Designing a minibinder against a putative adenylate kinase

Target, a putative adenylate kinase from the Stenosarchaea group: MRVVLTGTPGTGKTTASEHLDTDLDVVHLNDVVRDEELYTERDEARDSLVADIDALVEKYAAADDVLVESHLAHHLDDADAVIVLRCAPEALEERLTERGEPEAKARENAESEALDVILSEAVRRHGEERVYEIDTTDRTPEAVAAEIDAVVRGEREPSAGEVDYTEYLL

Starting binder, 77 residues: QSRKLKGLPVALWPTSRPGVEVMLRRSKKRPGWPDANIIIKRNGEFSILYAEVPDEWTEDEAEELAERKVDEWLKNQ

The predicted pose of the binder on its target:
């Protein structure tokens, strides 16, 4: 079984993954990109790495019994389930600035969340029948992890496009 | 070859006008309401227009509608 856990930076993917009750091997893809140098360049303006998506797709093409966590993980092929964490953009923006991100970068991520960017990418690649939205707004990491575990056990129906945060943009 | 739009948001893309980007997002409102939001980004600011986008449309058909709505919107600025 191959599961993807994705979402806009600040939605709590890594923290929720630390509370999972699953036999799947949890892969933190951003650490793999950095540690194995699977990037094509460094984005100096954003102090970030531009991941080599084709290399990541090739690396995980035959991976099994994994849960891959990253805001990039939905770019991988052939996931059995794609979990997209959602968060109110105002809460996401506050969380990111509290972690020390520049206000412009936190705003950009909040706008990306309000625009459904990651959700749209996930649905386009995997189909809506494999996508599971989980709204993390005002929820504990343990509660979020319990919903992720339910998806992994096949106890939750697919859902996409039910969370609407577009009012943030106005 | 374009995908059918049923139940899916549409990614933000540049328009034919420099500095104007558009996204079409499906709406899950009551029957008889517009079934899509056309989100326009210009100069770092956003506007939302409402449109009827049938489920059987392709992405290309929806993109053409969004371009027409952007053109109408620009005339009124």
């Amino acid at each position: 079984m191959r599961v993807v856990l994705t979402g806009t930076p600040g939605t709590g993917k890594t923290t929720a993954s630390e509370h999972l009750d699953t036999d799947l091997d949890v892969v933190h893809l951003n650490d793999v990109v950095r540690d194995e140098e699977l990037y094509t360049e460094r984005d100096e303006a954003r102090d970030s790495l531009v991941a080599d998506i084709d290399a990541l797709v090739e690396k995980y093409a035959a991976a099994d019994d994994v849960l891959v966590e990253s805001h990039l993980a939905h770019h991988l092929d052939d996931a059995d389930a794609v979990i997209v964490l959602r968060c109110a953009p105002e809460a996401l923006e506050e969380r990111l600035t509290e972690r020390g991100e520049p206000e412009a970068k936190a705003r950009e991520n909040a706008e990306s969340e309000a625009l459904d960017v990651i959700l749209s990418e996930a649905v386009r690649r995997h189909g809506e029948e494999r996508v599971y939205e989980i709204d993390t707004t005002d929820r504990t990491p343990e509660a979020v992890a319990a919903e992720i575990d339910a998806v992994v056990r096949g106890e939750r129906e697919p859902s996409a496009g039910e969370v609407d945060y577009t009012e943030y943009l106005l | 070859q374009s995908r059918k739009l049923k139940g899916l948001p549409v990614a933000l893309w540049p328009t034919s006008r420099p500095g104007v980007e558009v996204m079409l997002r499906r709406s899950k409102k009551r029957p008889g309401w517009p079934d899509a939001n056309i989100i326009i980004k210009r100069n770092g600011e956003f506007s939302i227009l409402y449109a009827e986008v049938p489920d059987e449309w392709t992405e290309d058909e929806a993109e053409e509608l969004a371009e027409r709505k952007v053109d109408e919107w620009l005339k009124n600025q």

The site spans the target's Glu111 to Glu128 and Ala160 to Leu170. It mixes hydrophobic side chains, such as Leu115, Leu119, Val123 and Leu169, with acidic ones, such as Glu111, Asp116 and Asp164. Residues numbered above 77 always belong to the target, and all substitutions are in the binder.

Every structure and outcome here is computed, and none is measured in an experiment. Each mutant is made from and compared with the baseline, the best design so far.

1. What does p.Phe46Leu do in strand 4? Prediction: it is expected to impair binding. Phe46 rests against the target's Glu111, Leu115 and Leu169, whereas the mutant has no reliable docked position. Leucine is still hydrophobic, so the patch may need the broad face of an aromatic ring.

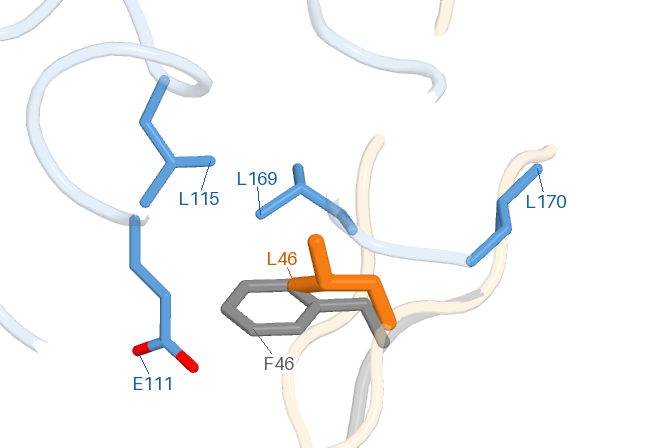
Position 46 with p.Phe46Leu overlaid on the baseline pose near target Glu111, Leu115 and Leu169, with the old side chain gray, the new one orange and target residues blue. In every panel, a dashed line is a polar contact in that particular model; only those that persist from model to model count as bonds in the text.

2. How does the loop substitution p.Arg3Gln fare? Prediction: binding is essentially unchanged. Arg3 lies against the target's Arg124, while Gln3 makes no lasting contact and binder Leu12 picks up Leu115. The pairing of two positive side chains probably contributes little. The baseline keeps Arg3.

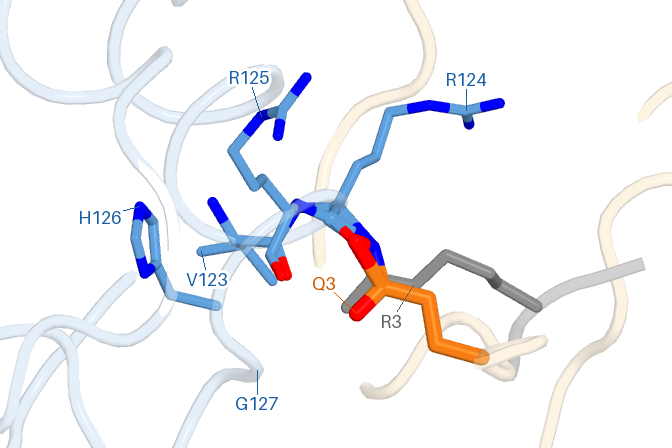
Both side chains of p.Arg3Gln in the mutant's pose, near target Val123, Arg124 and Arg125.

3. What follows from p.Phe46Thr/p.Ile48Pro, both in strand 4? Prediction: the mutant is a poorer predicted binder. It cannot be placed with confidence. Threonine offers much less surface to Leu115 and Leu169, and proline, replacing an isoleucine that meets Leu170, may distort the strand. Either could be responsible.

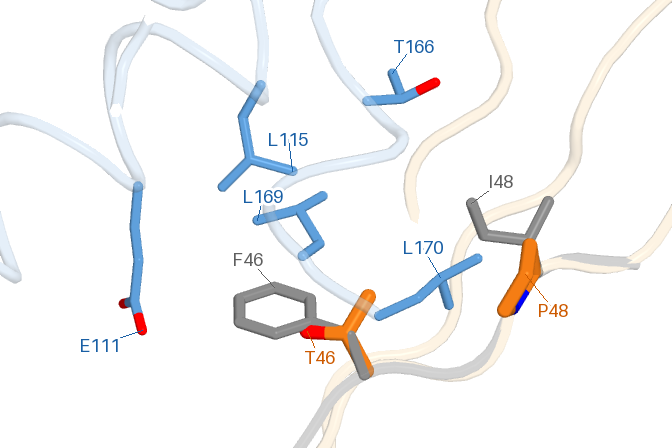
An overlay of p.Phe46Thr/p.Ile48Pro on the baseline pose, beside target Leu115, Leu169 and Leu170.

4. What happens with p.Ala11Arg in strand 1? Prediction: binding stays about level. Ala11 only grazes the target's Ser120, and the much longer arginine finds no steady partner, suggesting that this side chain lies outside the working interface. Ala11 stays.

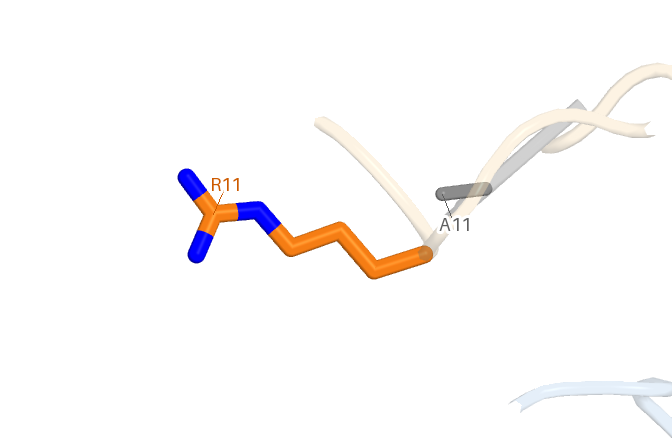
A close view of p.Ala11Arg, with no target residue near enough to draw.

5. What is the effect of p.Met23Trp/p.Ile39Phe, in strands 2 and 3? Prediction: the pair is expected to impair binding. Met23 contacts Leu115 and Asp116, and Ile39 contacts Leu115, Thr166 and Leu169. The mutant's placement is uncertain. Two bulky rings may crowd Leu115, although neither is tested alone.

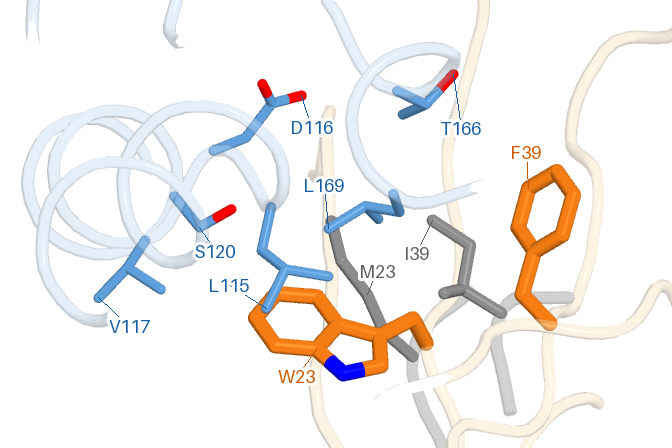
The p.Met23Trp/p.Ile39Phe side chains on the baseline pose, with target Leu115, Asp116, Thr166 and Leu169.

6. How does p.Leu8Lys/p.Arg25Tyr compare, in a loop and strand 2? Prediction: it is a poorer predicted binder. Leu8 sits against Val123 and Glu128, while Arg25 forms salt bridges with Asp116 and Asp164 and a hydrogen bond to the Val163 backbone. No dependable pose remains. Neutral tyrosine cannot make those salt bridges, but the new charge at position 8 may also matter.

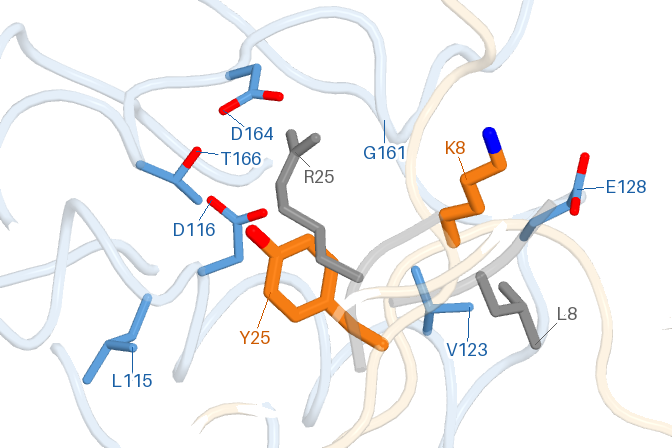
The p.Leu8Lys/p.Arg25Tyr pair with target Asp116, Val123, Glu128 and Asp164.

7. What does p.Ile39His do in strand 3? Prediction: this substitution is expected to impair binding. Ile39 nestles among Leu115, Thr166 and Leu169, and with histidine the binder has no convincing pose. A flat, polar ring presumably fits this largely hydrophobic spot less well than isoleucine.

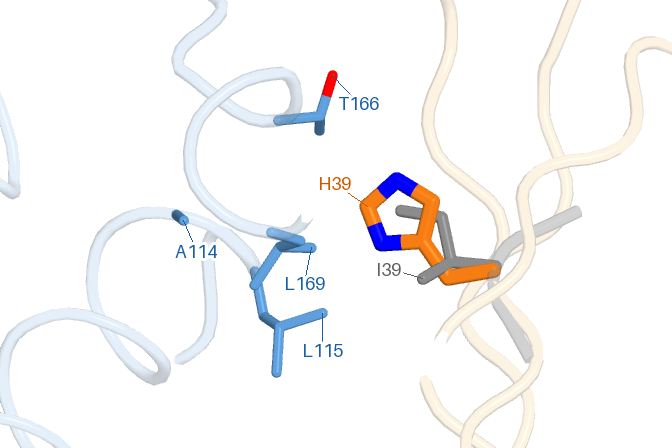
The p.Ile39His substitution overlaid on the baseline pose, near target Leu115, Thr166 and Leu169.

8. What comes of p.Pro9Lys/p.Ile39Val, in a loop and strand 3? Prediction: a poorer predicted binder results. Pro9 lies on Asp116, Leu119 and Ser120, but the mutant's contacts are unresolved. Lysine may loosen a loop that proline stiffens, and valine reaches less far toward Leu115 and Leu169. The two effects cannot be separated.

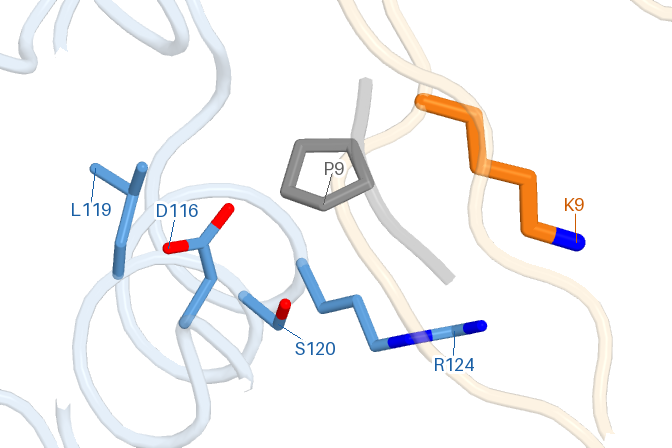
The p.Pro9Lys substitution beside target Asp116, Leu119 and Ser120.

9. And p.Arg25Tyr/p.Ile39Leu? Prediction: together they are expected to impair binding. Docking is again unreliable. Tyrosine removes the charge facing Asp116 and Asp164, while leucine changes the branching against Leu115. Both mutants carrying Tyr25 fare worse, which points to a role for the arginine without isolating it.

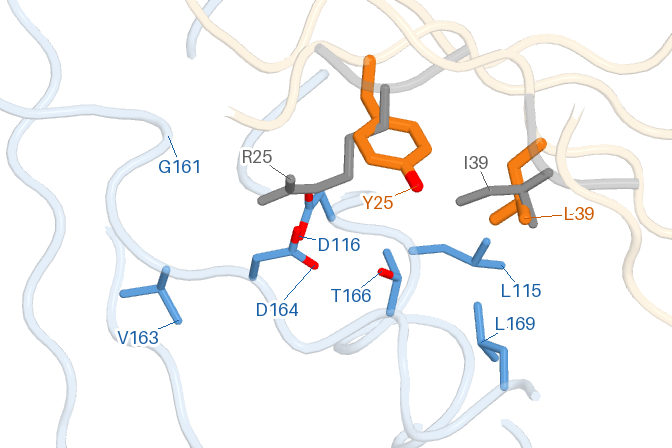
The p.Arg25Tyr/p.Ile39Leu pair with target Leu115, Asp116, Asp164 and Leu169.

10. What about p.Lys6Leu/p.Leu12Val, in a loop and strand 1? Prediction: binding hardly changes. Position 6 brushes Glu128 with either side chain, and position 12 has no stable contact, so both seem peripheral in this pose. Elsewhere, the target's Thr166 trades binder Ile39 for Arg25, and binder Trp33 reaches Asp164. Neither substitution is kept.

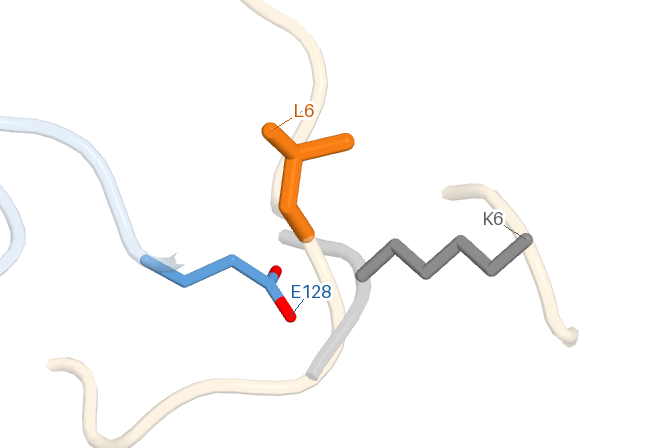
The p.Lys6Leu substitution beside target Glu128.

11. How does p.Val10Asn/p.Met23Arg fare, in strands 1 and 2? Prediction: the pair is expected to improve binding. Val10 only skims Ser120, whereas Asn10 hydrogen-bonds to it and to the Leu115 backbone. Arg23 keeps methionine's contact with Leu115 but loses Asp116, and Thr166 again passes from Ile39 to Arg25. The new hydrogen bonds could help, as could added positive charge near an acidic surface. Both substitutions enter the baseline.

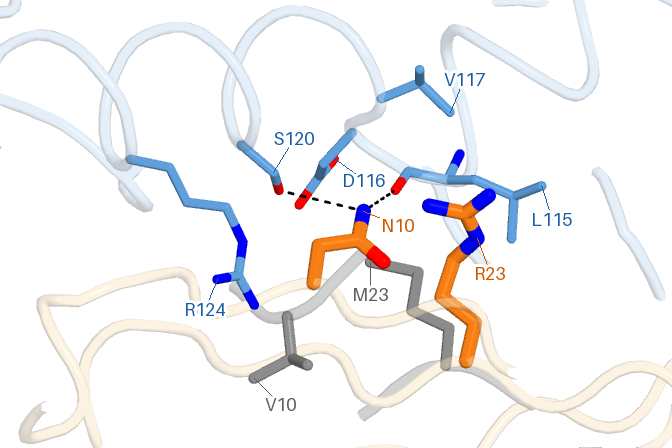
The p.Val10Asn/p.Met23Arg pair with target Leu115, Asp116 and Ser120.

12. What does p.Asn10Val/p.Glu45Lys/p.Phe46Tyr do, in strands 1 and 4? Prediction: the mutant is a far better predicted binder. The pose shifts, and the restored Val10 now lies against Asp116, Leu119 and Val123, exchanging hydrogen bonds for packing. Tyr46 keeps the ring against Glu111, Leu115 and Leu169. Position 45 has no steady partner before or after, though reversing its charge may suit the acidic target. Binder Pro9 gains Glu128 and Ala160, Leu12 gains Val117, and Arg25 loses packing against Asp116 and Thr166. No substitution can take sole credit, and all three are carried forward.

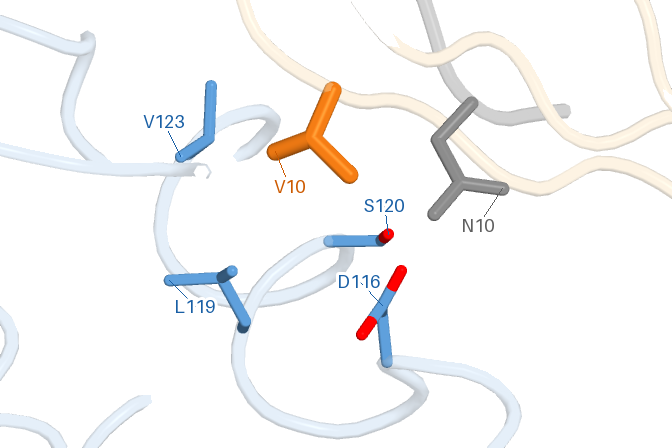
Both side chains of p.Asn10Val in the mutant's pose, with target Asp116, Leu119, Ser120 and Val123.

13. What follows from p.Val10Ile/p.Ala11Ser in strand 1? Prediction: it is expected to impair binding greatly. Valine's close fit against Asp116, Leu119 and Val123 gives way to glancing contacts with isoleucine, while Ser11 only brushes Ser120 and Arg124. The shifted pose may leave no room for an extra carbon at position 10, though serine could share the blame. The baseline stands.

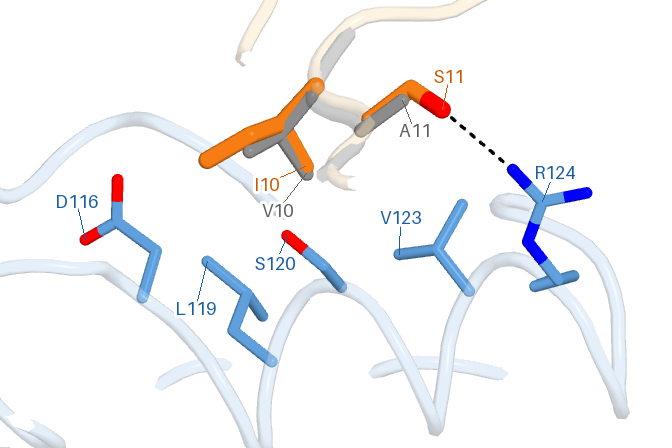
The p.Val10Ile/p.Ala11Ser pair with target Asp116, Leu119, Ser120, Val123 and Arg124.

14. What is the effect of the loop substitution p.Gly7Lys? Prediction: it is expected to improve binding. Like glycine, Lys7 is only marginally in touch with Glu128, so its own contacts do not explain the gain. However, binder Arg26 gains a salt bridge with Glu128, and Arg3 a hydrogen bond to the Arg124 backbone. Lysine may act indirectly, through its charge or by restraining the loop. It joins the baseline.

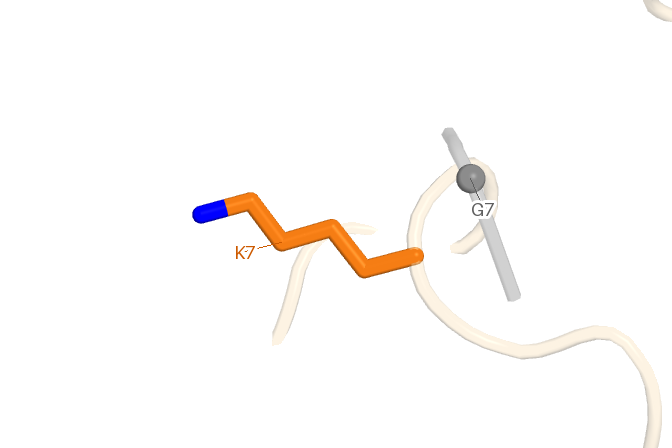
A close view of p.Gly7Lys, with no target residue within drawing range.

15. How does p.Tyr50Gln in strand 4 compare? Prediction: it is a much poorer predicted binder. Tyr50 has only a faint contact with Leu170, and Gln50 has no steady one, a small difference for so large an effect. Binder Arg25 also comes close to the target's like-charged Arg86. The ring may support the binder's shape or orientation, and Tyr50 is retained.

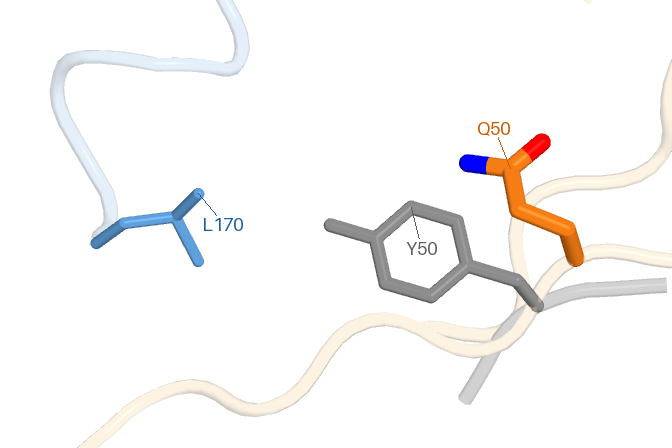
The p.Tyr50Gln substitution beside target Leu170.

The best design overall is mutant 14, which differs from the start by p.Gly7Lys/p.Met23Arg/p.Glu45Lys/p.Phe46Tyr. It is a far better predicted binder, with a confidently modelled interface.

Final binder: QSRKLKKLPVALWPTSRPGVEVRLRRSKKRPGWPDANIIIKRNGKYSILYAEVPDEWTEDEAEELAERKVDEWLKNQ

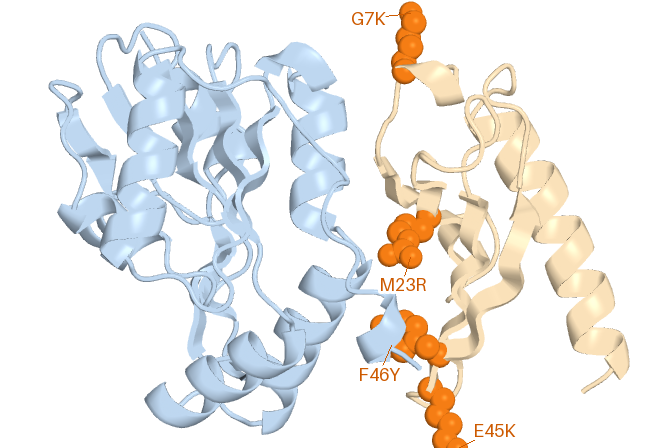
The whole final complex, with the target pale blue, the binder pale orange and side chains that differ from the start as orange spheres.

What does this target want from a binder? The predictions favor hydrophobic cover for Leu115, Leu169 and Leu170, supplied by binder Ile39, Ile48 and an aromatic ring at position 46. In the final model, Tyr46 also hydrogen-bonds to Glu111. They favor compact side chains along the neighboring surface, with Val10 against Leu119 and Val123, and Pro9 against Val123, Glu128 and Ala160.

Around this packing, the predictions favor positive charges facing the target's acids. Binder Arg23 and Arg25 pair with Asp116, Arg25 also with Asp164, Arg26 with Glu128, Lys28 with Glu162 and Lys41 with Glu111. Binder Glu59 supplies the opposite charge for Arg124. Most of these pairs are not tested individually. Lys7 and Tyr50 are favored despite little direct contact.

The clearest substitutions to avoid are leucine at 46, histidine at 39 and glutamine at 50, each predicted to impair binding alone. Tyrosine at 25, isoleucine at 10 and the other replacements for Ile39 also call for caution, although they are disfavored only in combination with other substitutions.